Biochemist: A tryptophan sits among acidic residues in the binding site of our target, a CdiI immunity protein domain-containing protein from Burkholderiaceae. The binder is a helical minibinder of 91 residues.

The target sequence: MISQSHYPNLDSLIRGYFNEDFDLWGNTVAEVLCCFKEENDPVIHTLVATEIERFKRNHSANLDKSFEKIYGLYVDPEPWGHSTVSFLEELKRLLRE

The starting binder: SPEYNEEAVEEAERVLEEAEELLEELAQEDFDDEELDEAIEEGREVLADLREAIKVAQAIGAANTEAALLPIFPQLHVVVDQLQDERRARQ

Structure prediction before any mutation:
Amino acid sequence: MISQSHYPNLDSLIRGYFNEDFDLWGNTVAEVLCCFKEENDPVIHTLVATEIERFKRNHSANLDKSFEKIYGLYVDPEPWGHSTVSFLEELKRLLRE
Amino acid sequence: SPEYNEEAVEEAERVLEEAEELLEELAQEDFDDEELDEAIEEGREVLADLREAIKVAQAIGAANTEAALLPIFPQLHVVVDQLQDERRARQ
Repeated sequence: MISQSHYPNLDSLIRGYFNEDFDLWGNTVAEVLCCFKEENDPVIHTLVATEIERFKRNHSANLDKSFEKIYGLYVDPEPWGHSTVSFLEELKRLLRE
Repeated sequence: SPEYNEEAVEEAERVLEEAEELLEELAQEDFDDEELDEAIEEGREVLADLREAIKVAQAIGAANTEAALLPIFPQLHVVVDQLQDERRARQ
């Protein structure tokens, strides 16, 4: 295995599901999350939510730029109708349902 | 057509086996630059094969085949992306 990520479970969600092939799972954030949740155990849902909180805390001064740098190749929240912060909050909300 | 559907499912099974084998191979920690480039290229090719197999399974309504393929795609995608991050870091 190669280098470790600071946000391994958030990576799995974004790099794995919110990439150019997102339409395999759905057309809305909720639809894609539904598939992620069905394919991953509830402990993973909690880990992703925790990593989102840590991401926001660690990058609070430059959240938009940090998100774009780390995940911008996979997802831009704007076409989904979100800011960076509202996207991350929506992911947390859906993971906890 | 039943023959087309059967061939599509057989192809999907072959792609699934290839993807599972590749994930196991990519669990290795140490690649030289040439091995890393080869792994990335192979990973991209298998991802393309998986994407096509999933879309075909969706189109023909092969729900069991689709369900077997869908979880592997994000796993391989993440690993290939991590290899690409490593390659960039080496340059």

Structural biologist: Every structure and binding effect we discuss is computed, and none is measured.

Biochemist: If the binder takes V79W, is that worth keeping for binding?

Structural biologist: Not especially; predicted binding barely changes. V79, on the binder's third helix, only grazes the target's I2. Tryptophan rests more fully against I2, but the added contact brings no evident benefit, so valine stays.

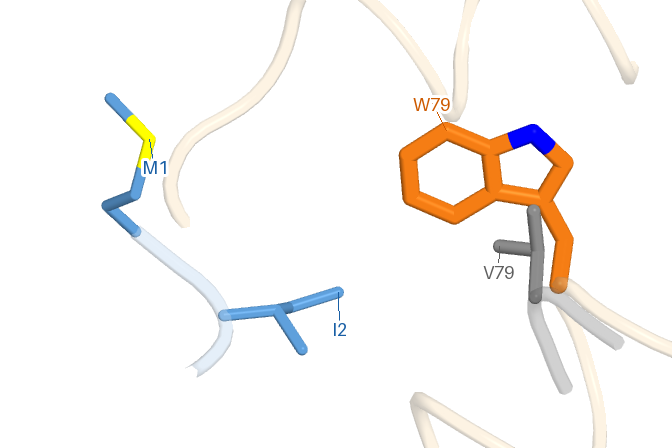
V79W beside target M1 and I2, with the old side chain gray, the new one orange and target residues blue. These views use one predicted model apiece and draw its polar contacts as dashes; a bond that most other predictions lack is treated as absent in the text.

Biochemist: Should I expect D81G to boost binding?

Structural biologist: No, expect a decline. D81, also on helix 3, lies against the target's Y74 and hydrogen-bonds to it. Glycine removes that side chain and tends to loosen helices. Either could matter, but the mutant has no reliable bound structure to inspect.

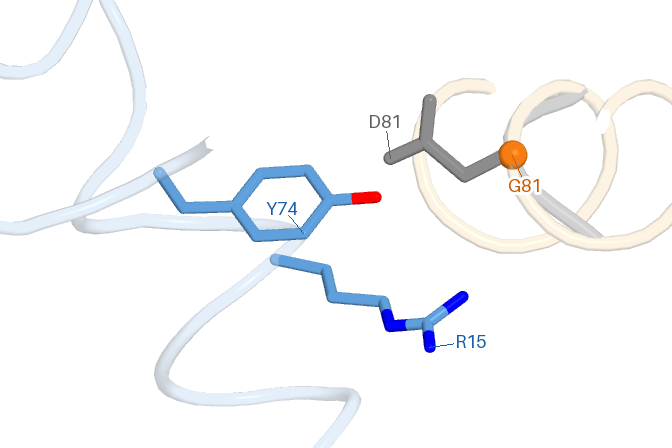
D81G laid onto the earlier design's pose, with target R15 and Y74.

Biochemist: True or false: P74A would raise affinity.

Structural biologist: False; predicted affinity goes down. The binder's P74 nestles against target G16, Y17 and W25, the tryptophan you mention. The mutant's placement is uncertain, but alanine may fill that space less well than proline's compact ring.

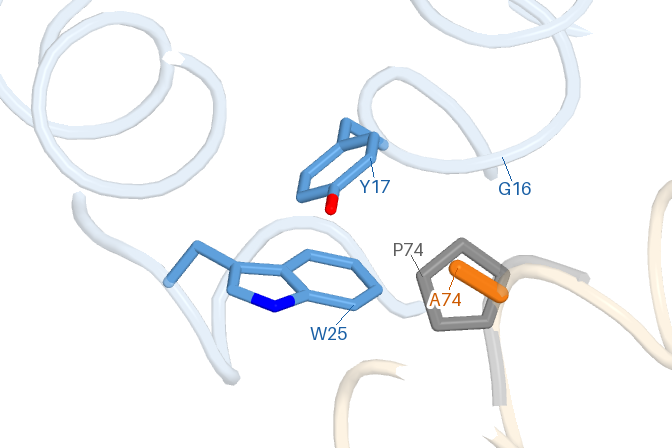
P74A laid onto the earlier pose, with target G16, Y17 and W25.

Biochemist: Does H77Y make this a weaker binder?

Structural biologist: Yes, it is predicted to be weaker. H77 on helix 3 hydrogen-bonds to the backbone of target R15 and leans on target N19. No dependable pose emerges with tyrosine, whose longer side chain probably cannot put a polar atom in the same place.

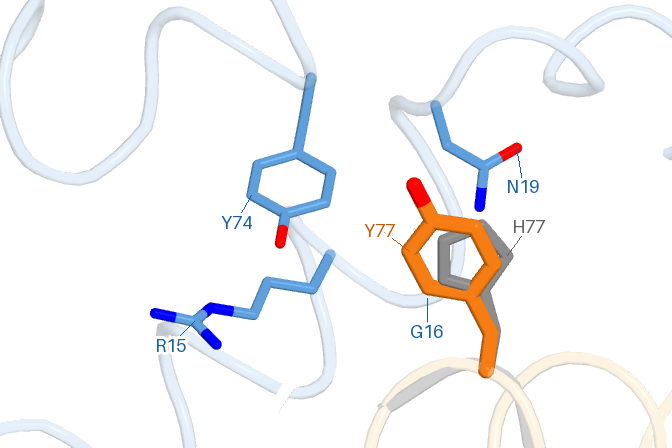
H77Y overlaid on the earlier pose, with target R15, G16, N19 and Y74.

Biochemist: What's the likely effect of P74R?

Structural biologist: Likely a loss in binding. A long, charged side chain replaces the ring that meets target G16, Y17 and W25, and the binding arrangement becomes unclear. Since alanine also loses, I infer that this spot favors proline's particular shape.

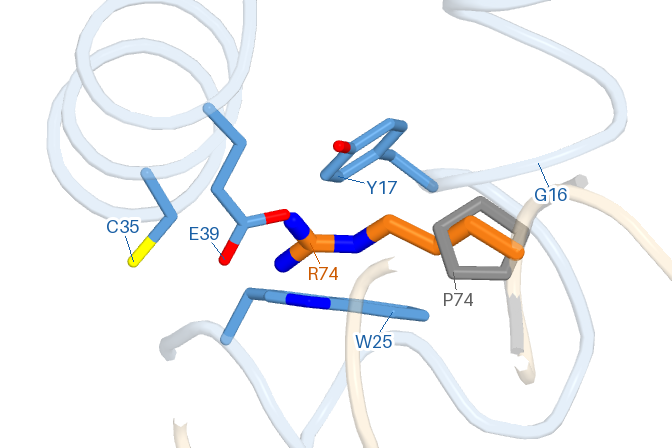
P74R overlaid on the earlier pose, with target G16, Y17, W25, C35 and E39.

Biochemist: Does the Q58W mutant retain less affinity than the running best?

Structural biologist: Yes, it is expected to retain less. Q58 on helix 2 hydrogen-bonds to the backbone of target L24. A bulky indole may be hard to accommodate there, though the mutant's pose is too uncertain to show it.

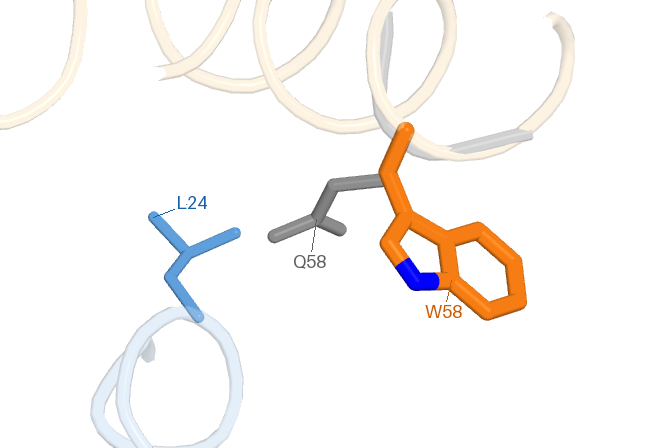
Q58W laid onto the earlier pose, with target L24.

Biochemist: Would R51Y and D81Q together be worth keeping?

Structural biologist: No, predicted binding declines. R51 on helix 2 forms a salt bridge with target D21, and D81 hydrogen-bonds to target Y74. Both substitutions remove a charge, and tyrosine cannot make that bridge. The new contacts are unresolved, and I cannot divide the loss between the two.

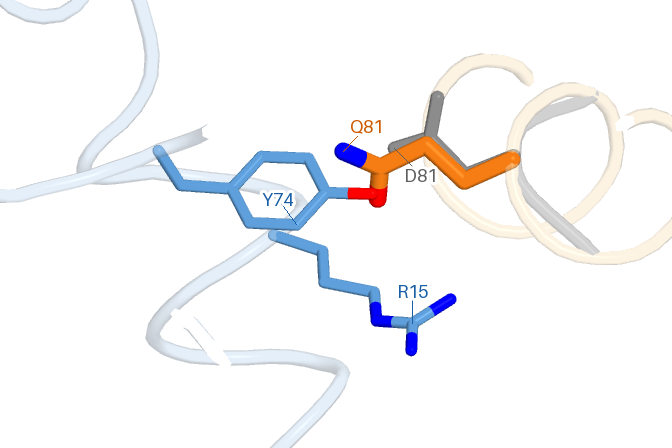
D81Q laid onto the earlier pose, with target R15 and Y74.

Biochemist: Should I expect a boost from L70V?

Structural biologist: No, a decline is likely. The binder's L70, on helix 3, sits against target W25. The mutant cannot be placed with confidence, but valine is shorter and branches closer to the backbone, so it may fit the indole less well.

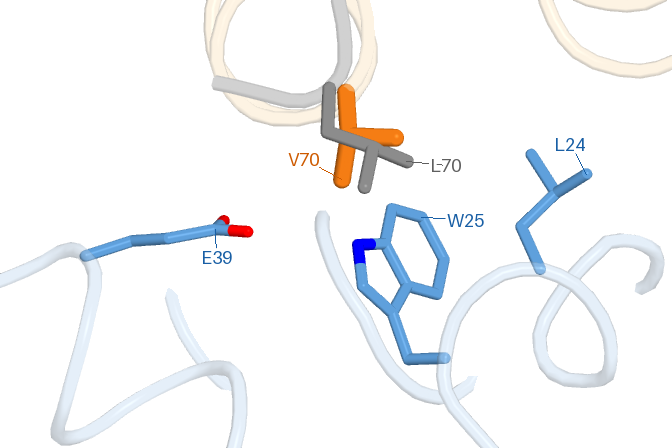
L70V overlaid on the earlier pose, with target L24, W25 and E39.

Biochemist: True or false: P71K with Q84E would boost affinity.

Structural biologist: True, computed affinity goes up, and this mutant replaces the start as the running best. K71 touches target E39, as proline does, while position 84 has no consistent contact either way. Elsewhere, binder D30 gains a hydrogen bond to the backbone of target M1, and binder K55 leaves target L24. Lysine may suit the acidic E39, but no salt bridge appears, and neither substitution can take the credit alone.

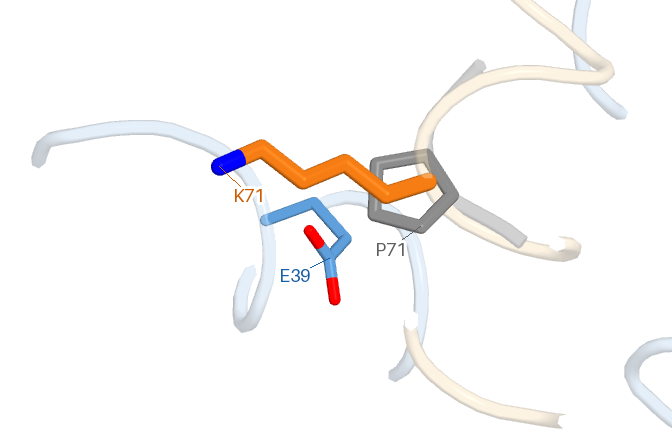
P71K beside target E39.

Biochemist: Does adding Q58R weaken the binder?

Structural biologist: It is predicted to be far stronger, in fact, and becomes the running best. In the preceding design Q58 only brushes target L24, whereas arginine hydrogen-bonds to its backbone. Binder R51 also shifts its packing from target D21 to L24 and adds a salt bridge with target D23. These changes accompany the gain without establishing its cause.

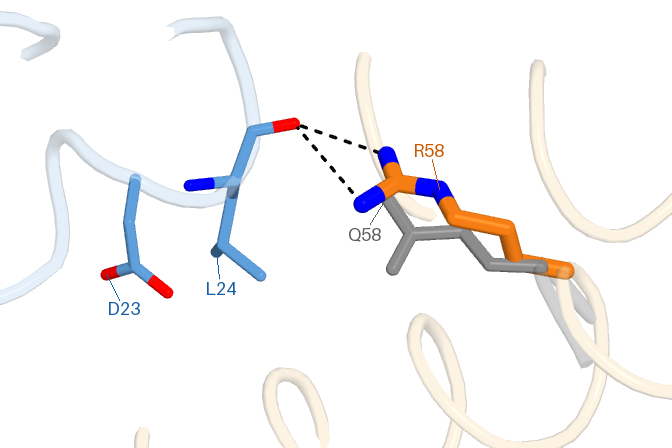
Q58R beside target D23 and L24.

Biochemist: What's the likely effect of R51L plus R88W?

Structural biologist: Likely a large loss. L51 touches target D21 and L24 but gives up arginine's salt bridges to D21 and D23. On helix 3, R88 skims target L73 and Y74, while W88 has no lasting contact. Binder H77 loses its bond to the backbone of target R15, though binder E86 gains one to target S3. I suspect the lost bridges, but the pair doesn't isolate them.

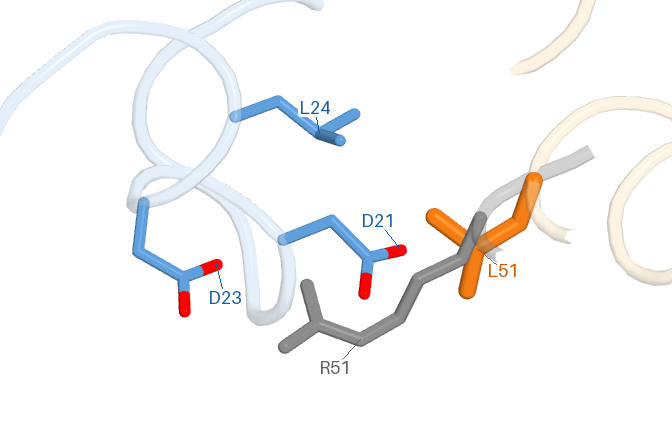
R51L beside target D21, D23 and L24.

Biochemist: Does L70F retain less affinity than the running best?

Structural biologist: Yes, far less in the prediction. Both side chains lie against target W25, so the contacts alone don't explain it. With valine also losing, leucine's size and shape seem to matter beyond its hydrophobicity.

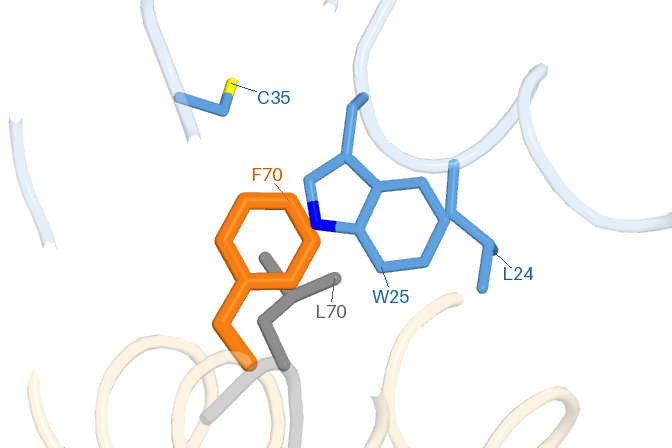
L70F beside target L24, W25 and C35.

Biochemist: If P74V and H77Q were adopted, would they be worth keeping?

Structural biologist: No, modelled binding falls sharply, and no trustworthy pose remains. The pair replaces the proline against target G16, Y17 and W25, and the histidine that now hydrogen-bonds to target E20 as well as the R15 backbone. Valine branches and glutamine lacks a ring, so either might spoil the fit.

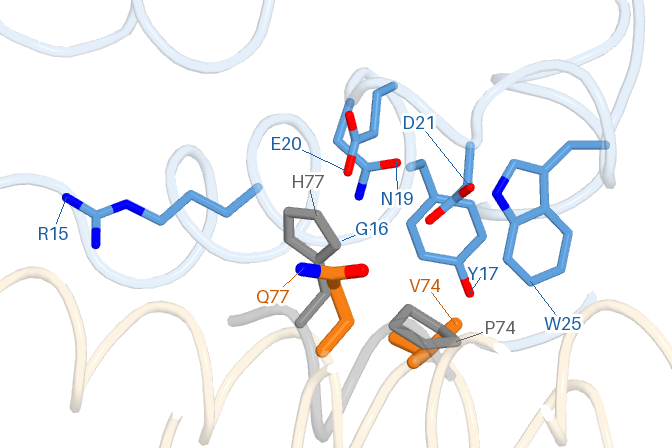
P74V and H77Q with target R15, G16, Y17, N19, E20, D21 and W25.

Biochemist: Should I expect Q82V to boost binding?

Structural biologist: No, expect about the same. Q82 on helix 3 rests on target I2, while valine only lightly meets target S3 and R15. That I2 contact appears dispensable, though the running best keeps glutamine.

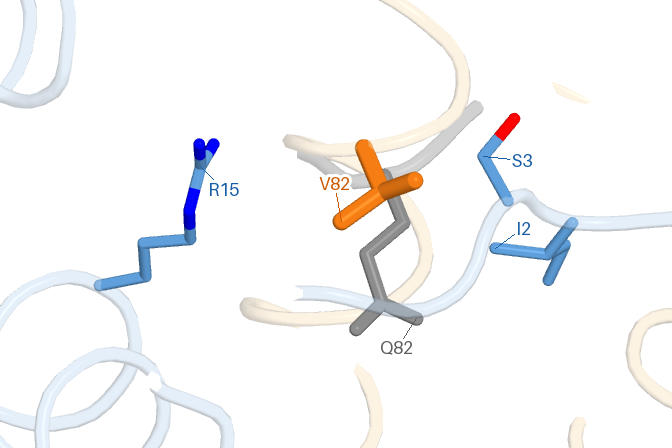
Q82V beside target I2, S3 and R15.

Biochemist: True or false: V79I would increase affinity.

Structural biologist: False; predicted affinity stays level, and valine remains. Its faint touch on target I2 gives way to no stable contact. Tryptophan is also neutral here, which suggests this position contributes little.

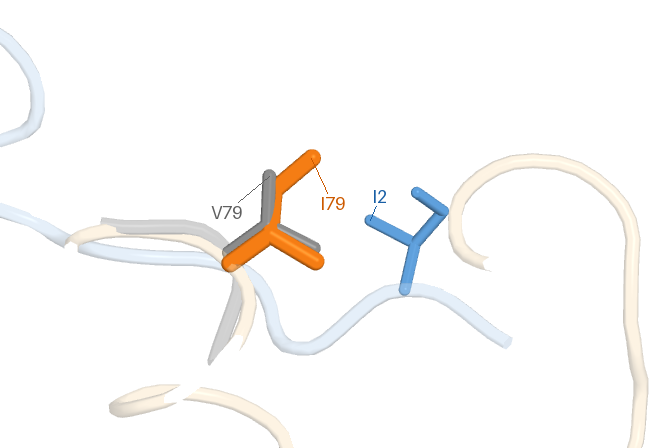
V79I beside target I2.

Biochemist: Would R58E make a weaker binder?

Structural biologist: Not weaker, just about equivalent in the prediction, so arginine stays. Glutamate reverses the charge and loses the hydrogen bond to the backbone of target L24, with no contact of its own. Neither that bond nor positive charge, then, readily explains the large gain from Q58R.

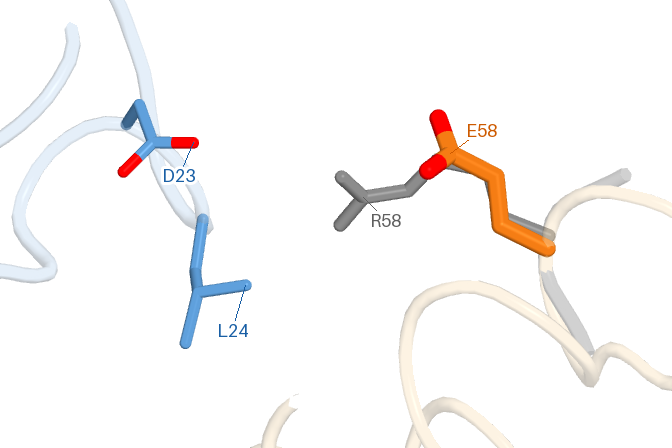
R58E beside target D23 and L24.

Biochemist: What is F31Y likely to do?

Structural biologist: Likely nothing much to binding, and it isn't kept. Position 31 lies in a binder loop where neither ring steadily engages the target, so the added hydroxyl apparently finds no partner there.

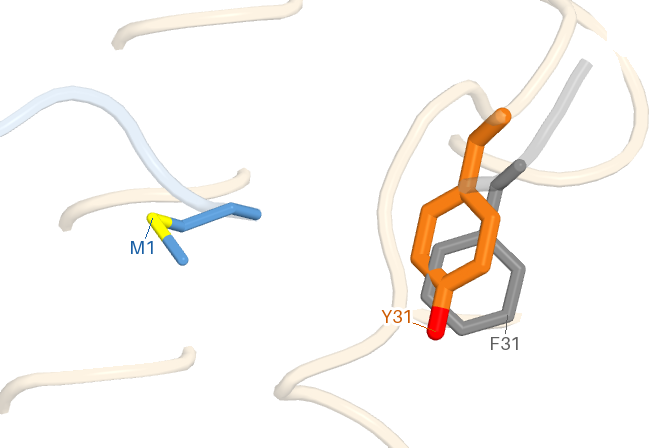
F31Y with target M1.

Biochemist: Does the F73I mutant hold less affinity than the running best?

Structural biologist: No, it is predicted to hold more, and it is carried forward. F73 on helix 3 presses against target D21, L24 and W25, which isoleucine only grazes. Binder H77 trades its hydrogen bonds with target E20 and the R15 backbone for bonds with N19 and D21. Binder D81 gains a backbone hydrogen bond with target Y74, while binder R51 comes off target L24. The smaller side chain may let the helix settle more favorably.

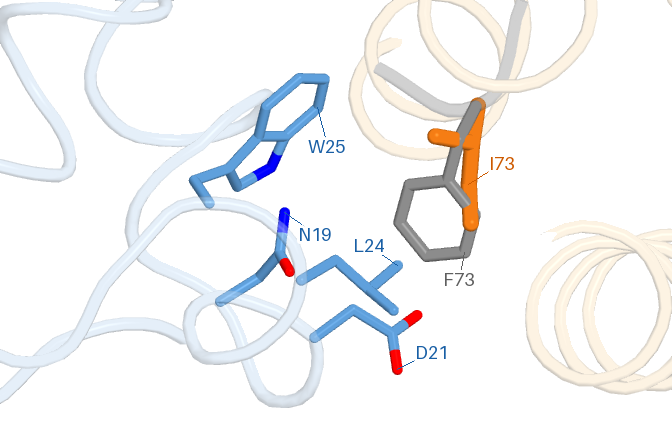
F73I beside target N19, D21, L24 and W25.

Biochemist: Which design comes out best overall?

Structural biologist: The one carrying Q58R, P71K, F73I and Q84E. It is predicted to bind far better than the start, with a confidently modelled interface.

Its sequence: SPEYNEEAVEEAERVLEEAEELLEELAQEDFDDEELDEAIEEGREVLADLREAIKVARAIGAANTEAALLKIIPQLHVVVDQLEDERRARQ

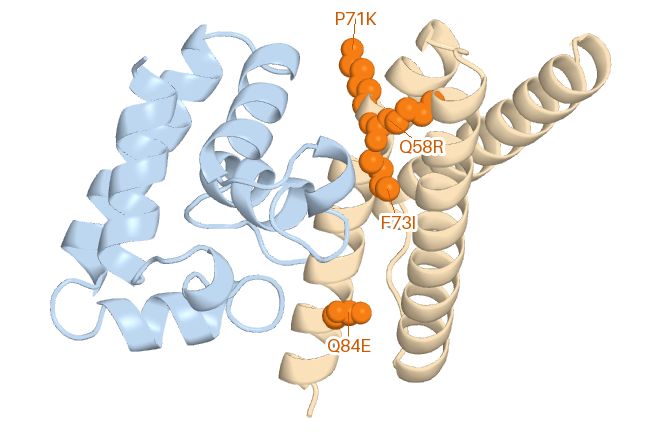
The final complex, with the target pale blue, the binder pale orange and side chains that differ from the start as orange spheres.

Biochemist: So what does this target want from a binder?

Structural biologist: The predictions favor a closely fitted nonpolar patch on helix 3, with leucine at 70 against target W25 and proline at 74 against target G16, Y17 and W25. Between them, at 73, isoleucine is preferred to phenylalanine despite touching less.

Around that patch they favor polar partners: histidine at 77 for target N19 and D21, aspartate at 81 by target R15 and Y74, and probably arginine at 51 for target D21 and D23. Binder R44 and D85 also form salt bridges, with target E20 and R15 respectively, though no mutant tests them. At 58, arginine or glutamate serves about equally, and K71 and E84 are supported only as a pair. Positions 31, 79 and 82 tolerate the substitutions tried.

The predictions argue against valine or phenylalanine at 70, alanine or arginine at 74, tyrosine at 77, glycine at 81 and tryptophan at 58. They also disfavor the pairs R51Y with D81Q, R51L with R88W, and P74V with H77Q.